# Design review: a minibinder against bacterial phosphoglycolate phosphatase

A lone tryptophan marked this site on bacterial phosphoglycolate phosphatase, near a helix lined with glutamates and arginines. A 93-residue minibinder was varied against it, each mutant being compared with the template, meaning the best design up to that point. All structures and binding outcomes here were computed, and none came from an assay.

Target sequence: MLRAILWDNDGVLVDTEQLFYEANRELFQPLGLELSAQHFFDWYLADNCGAWHLLEPRLSEAQAEELRSVRNRRYAARLASEHIPAIDGVTETLAALSPRVRMGVVTSSNADHFEIIHHRLDLLPHFEFVLTHESYTHSKPSPEPYLLGLQRMGVGADEALVIEDSPRGLQAATAAGIRCIVLRNALTRHYDFPGAWRVVDTMAQVQAEVEALL

Starting binder sequence: MVKIKKEDVKKIKVRLIDPPGKLLVVIIDTKDGVYIAFLPLEDLPEDITEEDLEEIEEEIESMDEEEFEEFLEILEEQQEELEKKHRKKKKGR

A model of the two together, with the target as the first chain:
Amino acid sequence: MLRAILWDNDGVLVDTEQLFYEANRELFQPLGLELSAQHFFDWYLADNCGAWHLLEPRLSEAQAEELRSVRNRRYAARLASEHIPAIDGVTETLAALSPRVRMGVVTSSNADHFEIIHHRLDLLPHFEFVLTHESYTHSKPSPEPYLLGLQRMGVGADEALVIEDSPRGLQAATAAGIRCIVLRNALTRHYDFPGAWRVVDTMAQVQAEVEALL
Amino acid sequence: MVKIKKEDVKKIKVRLIDPPGKLLVVIIDTKDGVYIAFLPLEDLPEDITEEDLEEIEEEIESMDEEEFEEFLEILEEQQEELEKKHRKKKKGR
């Protein structure tokens, strides 16, 4: 029996993946690396290591972390200055589902970025909790973020569903033993998402799949 | 402590990362390898150009051995500060 949904944020609730790609592309350009959409897919969406290994010469870990800090500040400023839309249909879907099933957010986003994005949106009342980058030790594709989500809900893996947009998020859900619906977007449309319980292209399709389990 | 003698330097390159709180990346190519250091400079003008960066490169290349040793100490202190700043930070992408 479905008792809980664990929602990813970026590319699922809010349309932010393109902005994050652009923030990283702009960071690497002066260092001589033109970060392509394929690089972003491979190292940010399918893996969690970023593109640091593509630089010549390689940076130290402290140097890379300083540049991540720079990127994070610039990204925060861009999120604050731009209108960040909710994913098409998500407001309606959350309103339809929240009276029927418990929901939480499990995101790779830093807490400050998450707060900036959602300050201008009215999605948070549907969720009992938000787990951000700071909430766990090992990021997706580790199952830890979703295992913490199960713990917070007090449910077993077979009683929950994950909604994701990325290969590493799908991998995290699968490793946690949770069925995963993948919502594709422009950056992931080419990928078939092996291991997904369902692969869909619209939020209305997400809603239909969830409702079939209620 | 990084030990680089001025006579062993082949080339200096300086690159600018232009975020809030401007950051120079200093690349020192030597006969024994490449040394990379970050140098945060808060007083850089908004309109710094490639020509300005080349002037900084030439200034570093023109240093005598004592000036260069002092410059390396500054760079090493900045790298130590970076290490302390990020020692316990959770690694991201």

At the start, the binder's strands lay against target P30, L31, P57 and L59. Its second helix ran beside target A62 to E66, and its tail reached the tryptophan, target W52. All replacements were made in the binder.

## K to R at position 91

Binder K91 formed a salt bridge with target E61. With arginine in place, predicted binding was about the same, and the template was kept. R91 preserved the bridge and packed against E61, but sat near the like charge of target R68, which lost its hydrogen bond to the binder's G92 backbone. These effects may have cancelled.

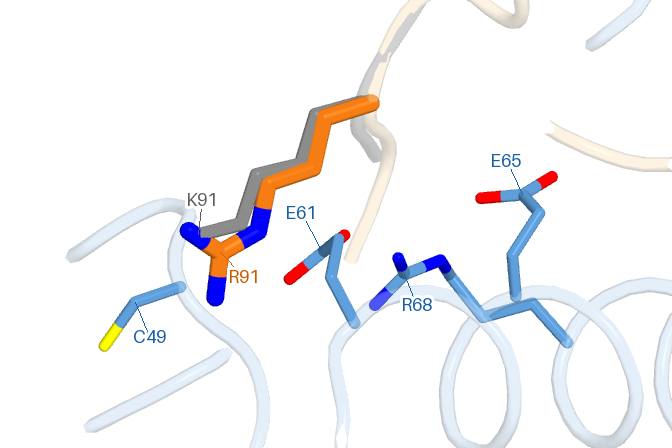
K to R at position 91, with the old side chain gray, the new one orange, and target C49, E61, E65 and R68 blue. Dashes in these pictures mark polar contacts in a single prediction; the discussion ignores those that don't recur across predictions.

## I to A at position 36, H to G at 86, K to R at 91

Binder I36 rested on target P57 and L59, with a backbone hydrogen bond to Q63. Binder H86 touched target E65 and hydrogen-bonded to E66, while K91 paired with target E61. There was reason to expect far weaker binding from this mutant, which could not be placed reliably on the target. Since R91 alone had been neutral, the likelier causes were lost hydrophobic bulk at 36 or a helix loosened by glycine.

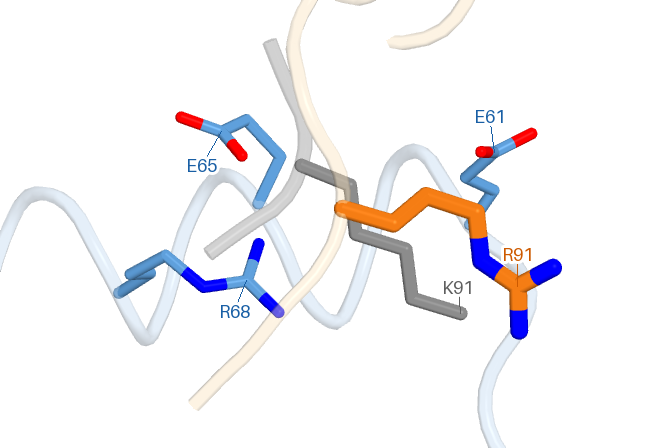
K to R at position 91, with target E61, E65 and R68.

## V to W at position 34, I to L at 36, F to K at 38

These third-strand residues covered target P57, L59, Q63, E66 and L67. The predicted binding outlook was negative. The binder moved to another surface, with W34 on target F114, E115 and V130, L36 on target F127 to F129, and K38 on target P125. The altered strand presumably no longer suited its original patch.

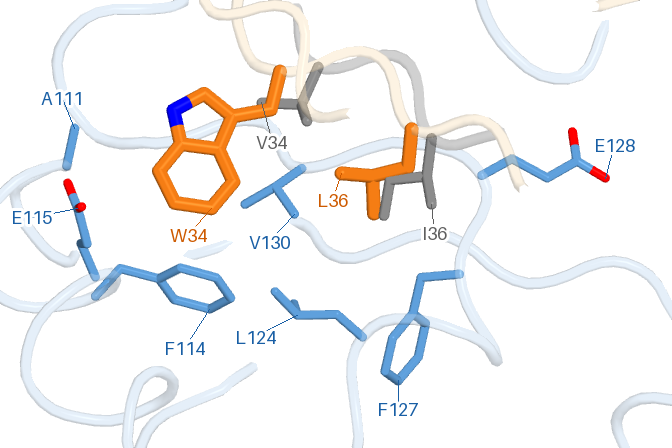
I to L at position 36 and V to W at 34, with the old binder laid onto the new pose near target F114, E115, F127, E128 and V130.

## P to E at position 20

Binder P20, in a loop, leaned on target R74. Glutamate made for a far better predicted binder, and this mutant became the template. E20 formed a salt bridge with target R73, the binder's I17 backbone gained a hydrogen bond to target R74, and binder Q79 gained one to target S60. An acid suited these arginines, and removing proline may also have let the neighbouring backbone settle.

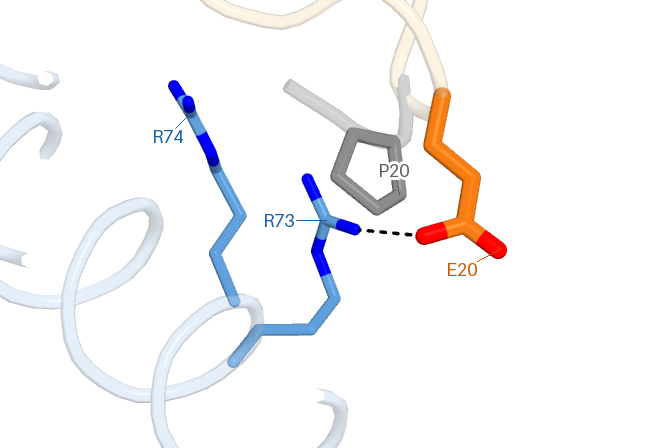
P to E at position 20, with target R73 and R74.

## F to V at position 38, K to H at 90, R to K at 93

Binder F38 covered target Q63, E66 and L67, K90 hydrogen-bonded to the backbone of target H133 and Y136, and R93 lay among target F20, Y44, N48 and R168. The computed verdict was reduced binding. V38 fell short of target L67 and H90 gave up the backbone bonds, although K93 still reached target F20 and Y44. Shorter reach was a plausible cause, but no replacement was isolated.

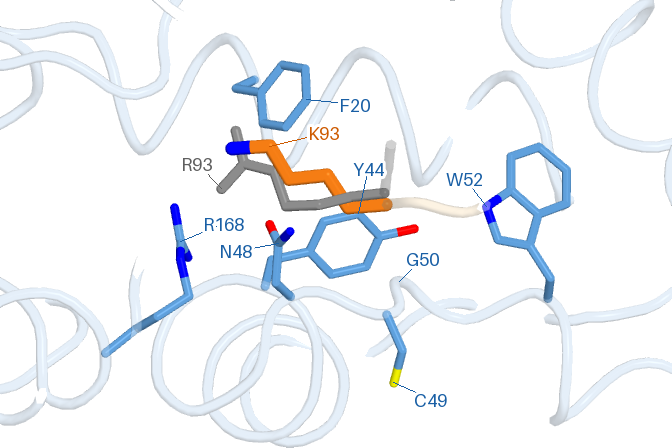
R to K at position 93, with target F20, Y44, N48, W52 and R168.

## V to F at position 25

Binder V25, on the second strand, touched target L31. With phenylalanine in place, predicted binding was weaker than the template's. F25 reached target L59 as well as L31, while binder I17 lost target L67. The ring may have crowded a space that valine already filled.

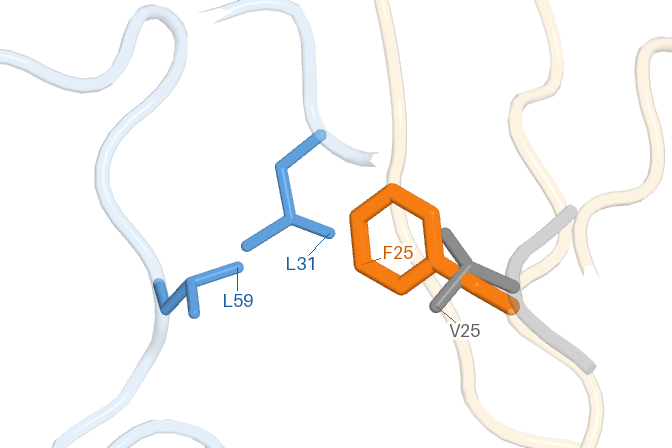
V to F at position 25, with target L31 and L59.

## D to P at position 18

Binder D18, on the first strand, touched target V70 and formed a salt bridge with R73. There was reason to expect that proline weakened binding. P18 contacted target V70 and R74, but both binder D18's and E20's bridges to R73 were gone, as was the bond from binder I17 to target R74. Proline removed a charge and probably distorted the strand's end.

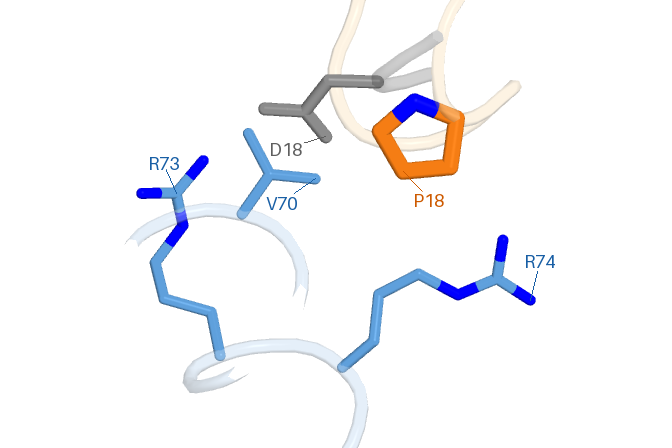
D to P at position 18, with target V70, R73 and R74.

## G to A at position 21, I to L at 27, Q to E at 78

Binder G21 grazed target R73, while binder I27 and Q78 had no lasting contact. The predicted binding outlook was neutral, and the template stayed. The new residues remained just as peripheral, which probably explained the tolerance.

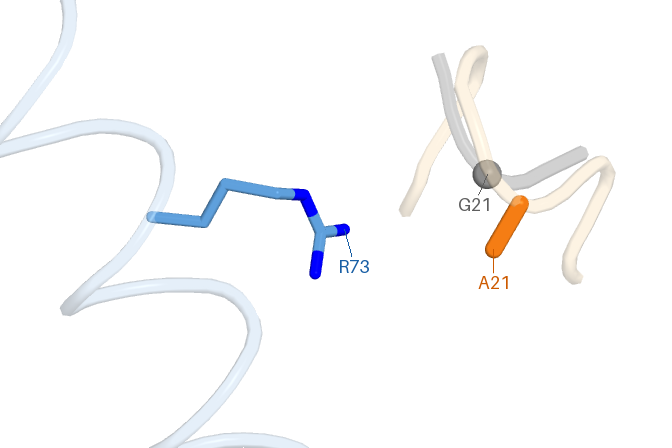
G to A at position 21, with target R73.

## H to Y at position 86

Binder H86, on the second helix, lay against target E65 and E66 and hydrogen-bonded to the latter. Tyrosine left predicted binding essentially unchanged and was not adopted here. Y86 kept those interactions and added target A62, suggesting that either polar ring could do the job.

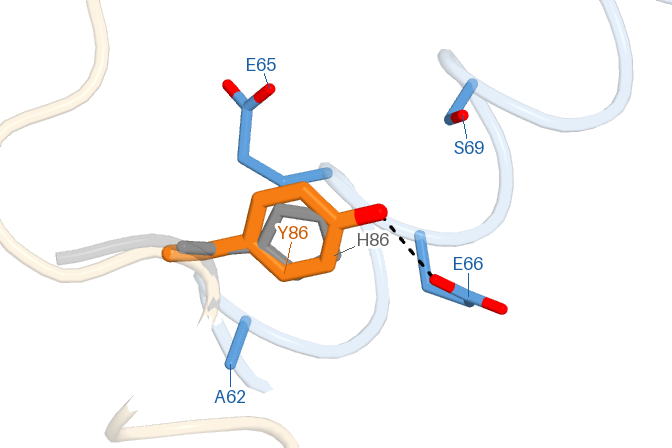
H to Y at position 86, with target A62, E65, E66 and S69.

## F to L at position 38, P to F at 40, H to Y at 86

Binder F38 covered target Q63, E66 and L67, P40 had no stable partner, and H86 met target E65 and E66. The computed verdict was improved binding, and all three replacements entered the template. L38 and Y86 retained their predecessors' contacts, while F40 added packing against target E66. Tyrosine alone had been neutral, so the gain probably involved the strand replacements, whose effects were not separated.

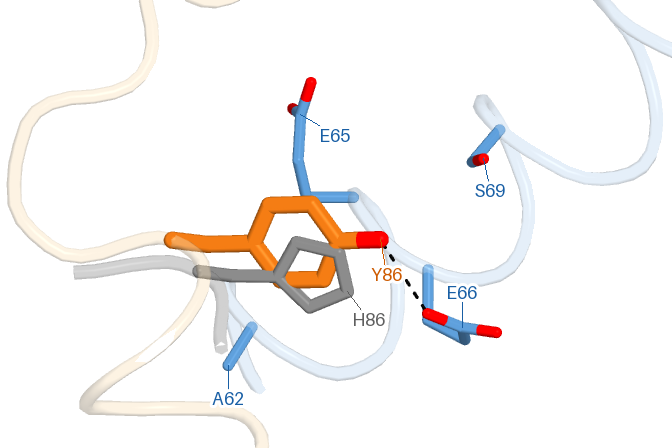
H to Y at position 86, beside target A62, E65, E66 and S69.

## D to P at position 18, on the updated template

Binder D18 still touched target V70 and paired with R73. With proline in place, predicted binding was far weaker. P18 only brushed target R74, and the binder's I17 backbone again lost its bond to that arginine. This supported a role for both charge and backbone shape.

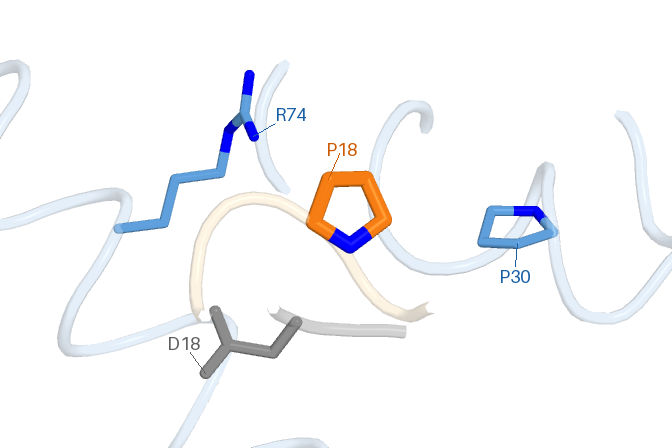
D to P at position 18, with the old binder laid onto the new pose near target P30 and R74.

## L to Y at position 23, V to F at 34, K to Y at 91

Binder L23 skimmed target E66, L67 and V70, V34 rested on target P57, and K91 paired with target E61. There was reason to expect far weaker binding from these replacements. Y23 took up contact with target E66 as binder F40 lost it, F34 hardly met target P57, and Y91 touched target E61 without a salt bridge. The rings may have been too bulky, though their effects could not be separated.

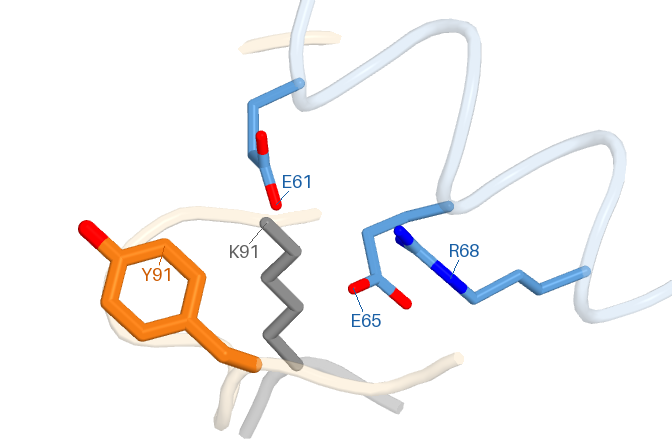
K to Y at position 91, with target E61, E65 and R68.

## R to W at position 93

The binder's terminal R93 nestled against target F20, Y44, N48 and the like-charged R168. The predicted outlook for tryptophan was neutral, so arginine stayed. W93 removed the charge conflict and added target G50 and S108, but binder K91 lost its salt bridge to target E61. The pocket apparently accepted either large side chain.

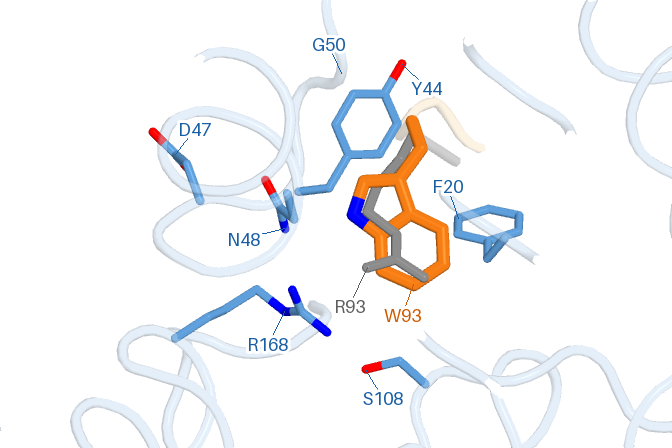
R to W at position 93, with target F20, Y44, N48, G50, S108 and R168.

## R to I at position 15, Y to G at 86, K to R at 91

Binder R15 touched target P30, Y86 engaged target E65 and E66, and K91 paired with target E61. The combination made for a worse predicted binder. I15 and R91 kept those partners, but G86 made no lasting contact, and binder E20 lost its bridge to target R73. Losing the ring at 86 was a plausible cause, though glycine was not tried alone.

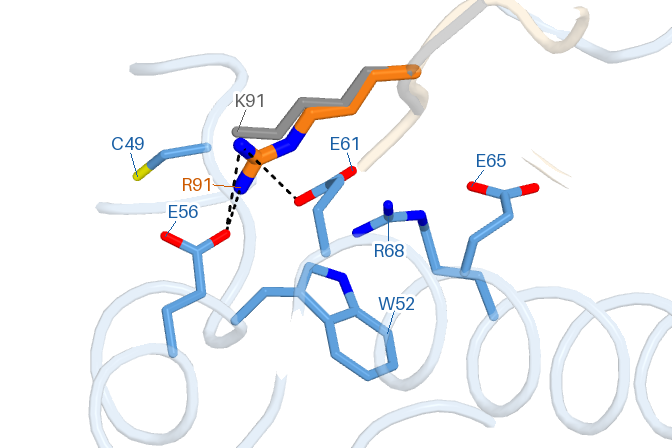
K to R at position 91, with target W52, E56, E61, E65 and R68.

## R to E at position 15

Binder R15, on the first strand, lay against target P30. The computed verdict on glutamate was unchanged binding, and the template stood. E15 kept the contact, which seemed indifferent to charge. Binder E20 lost its bridge to target R73 at no evident cost, suggesting that the earlier gain at position 20 involved more than that bridge.

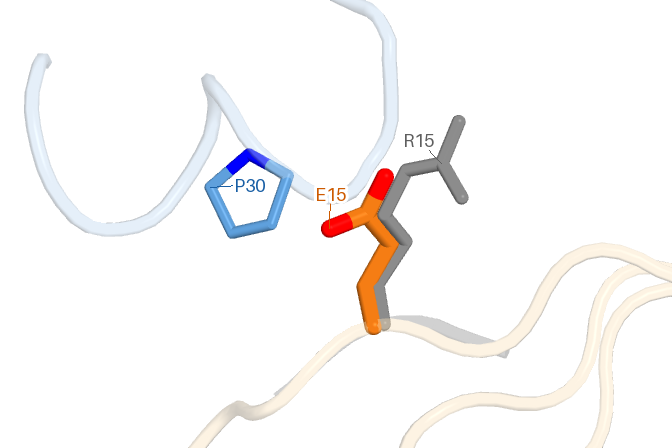
R to E at position 15, with target P30.

## Y to D at position 86

Binder Y86 covered target E65 and E66 and hydrogen-bonded to E66. With aspartate in place, predicted binding was weaker. D86 touched only target A62 and sat near the negative charge of E65. Lost packing and repulsion probably both contributed.

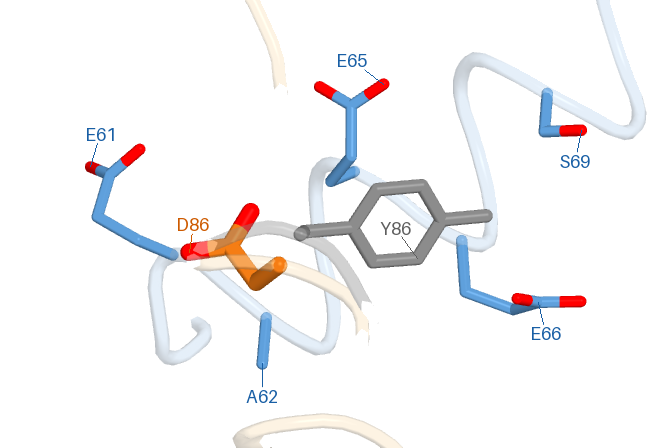
Y to D at position 86, with target E61, A62, E65, E66 and S69.

## E to D at position 20, Q to M at 79, K to S at 85

Binder E20 and K85 formed salt bridges with target R73 and E66 respectively, and binder Q79 hydrogen-bonded to target S60 and Q63. There was reason to expect far weaker binding from this mutant. D20 and S85 fell out of steady contact, while M79 touched target Q63 without either hydrogen bond. Binder V34 and I36 also left target P57. The cost probably reflected these losses together.

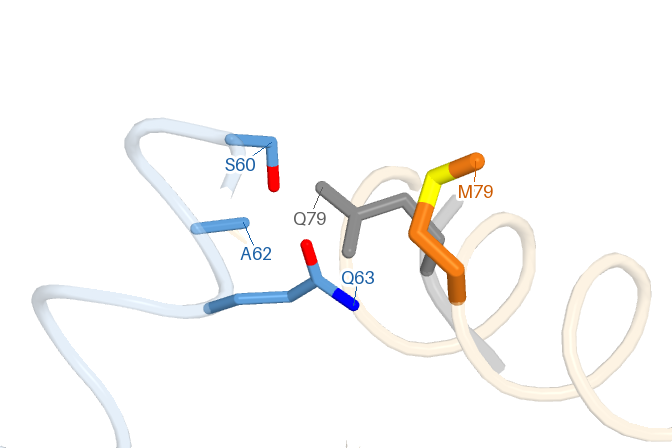
Q to M at position 79, with target S60, A62 and Q63.

## D to S at position 18, L to E at 23, L to I at 38

Binder D18 engaged target V70 and R73, L23 lightly touched target E66, L67 and V70, and L38 covered target Q63, E66 and L67. The predicted binding outlook was negative. I38 kept its partners, but S18 made only glancing contact. E23 formed its own bridge to target R73 while approaching the like-charged E66, so the relocated acid may have brought repulsion with it.

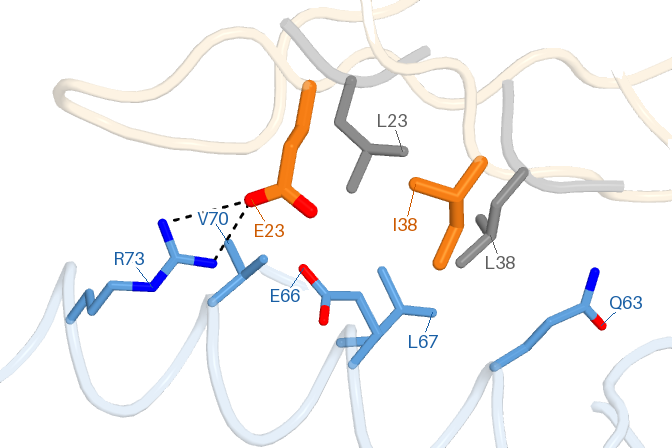
L to I at position 38 and L to E at 23, with target Q63, E66, L67, V70 and R73.

## The final design

The best design carried P to E at position 20, F to L at 38, P to F at 40 and H to Y at 86. It was predicted to bind far better than the start, and its interface was modelled with confidence.

Final binder sequence: MVKIKKEDVKKIKVRLIDPEGKLLVVIIDTKDGVYIALLFLEDLPEDITEEDLEEIEEEIESMDEEEFEEFLEILEEQQEELEKKYRKKKKGR

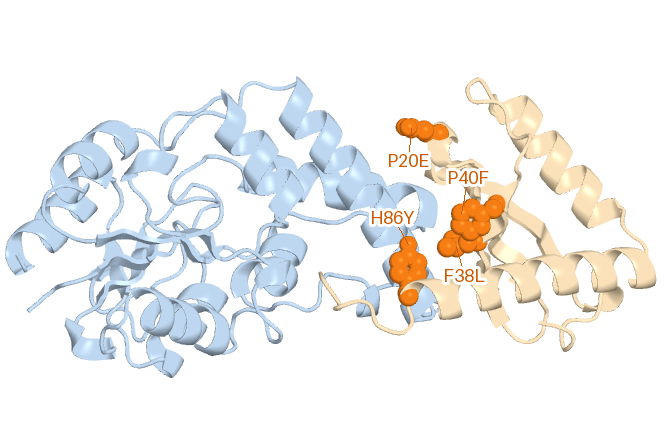
The final complex, with the target pale blue, the binder pale orange and side chains that differ from the start as orange spheres.

## What this target wanted from a binder

The predictions favored acids at binder positions 18 and 20, facing target R73, with a backbone that let binder I17 hydrogen-bond to target R74. On the strands they favored moderate aliphatic side chains at 25, 34 and 36, over target L31, P57 and L59, and the hydrophobic pair L38 and F40 against the target helix. Position 86 was best served by a hydrogen-bonding ring, either histidine or tyrosine.

The best design also kept binder Q79 and K90 as hydrogen-bonding partners and positive charges at 85 and 91 opposite target E66 and E61, although evidence for needing these came from combined replacements. Binder positions 15, 21, 27 and 78 tolerated change, and 93 accepted arginine or tryptophan.

The predictions disfavored proline at 18 or 20, phenylalanine at 25 and aspartate at 86. With less certainty, since they came in combinations, they also argued against large rings at 23 and 34, an acid at 23, glycine at 86 and shortening the side chains that formed salt bridges.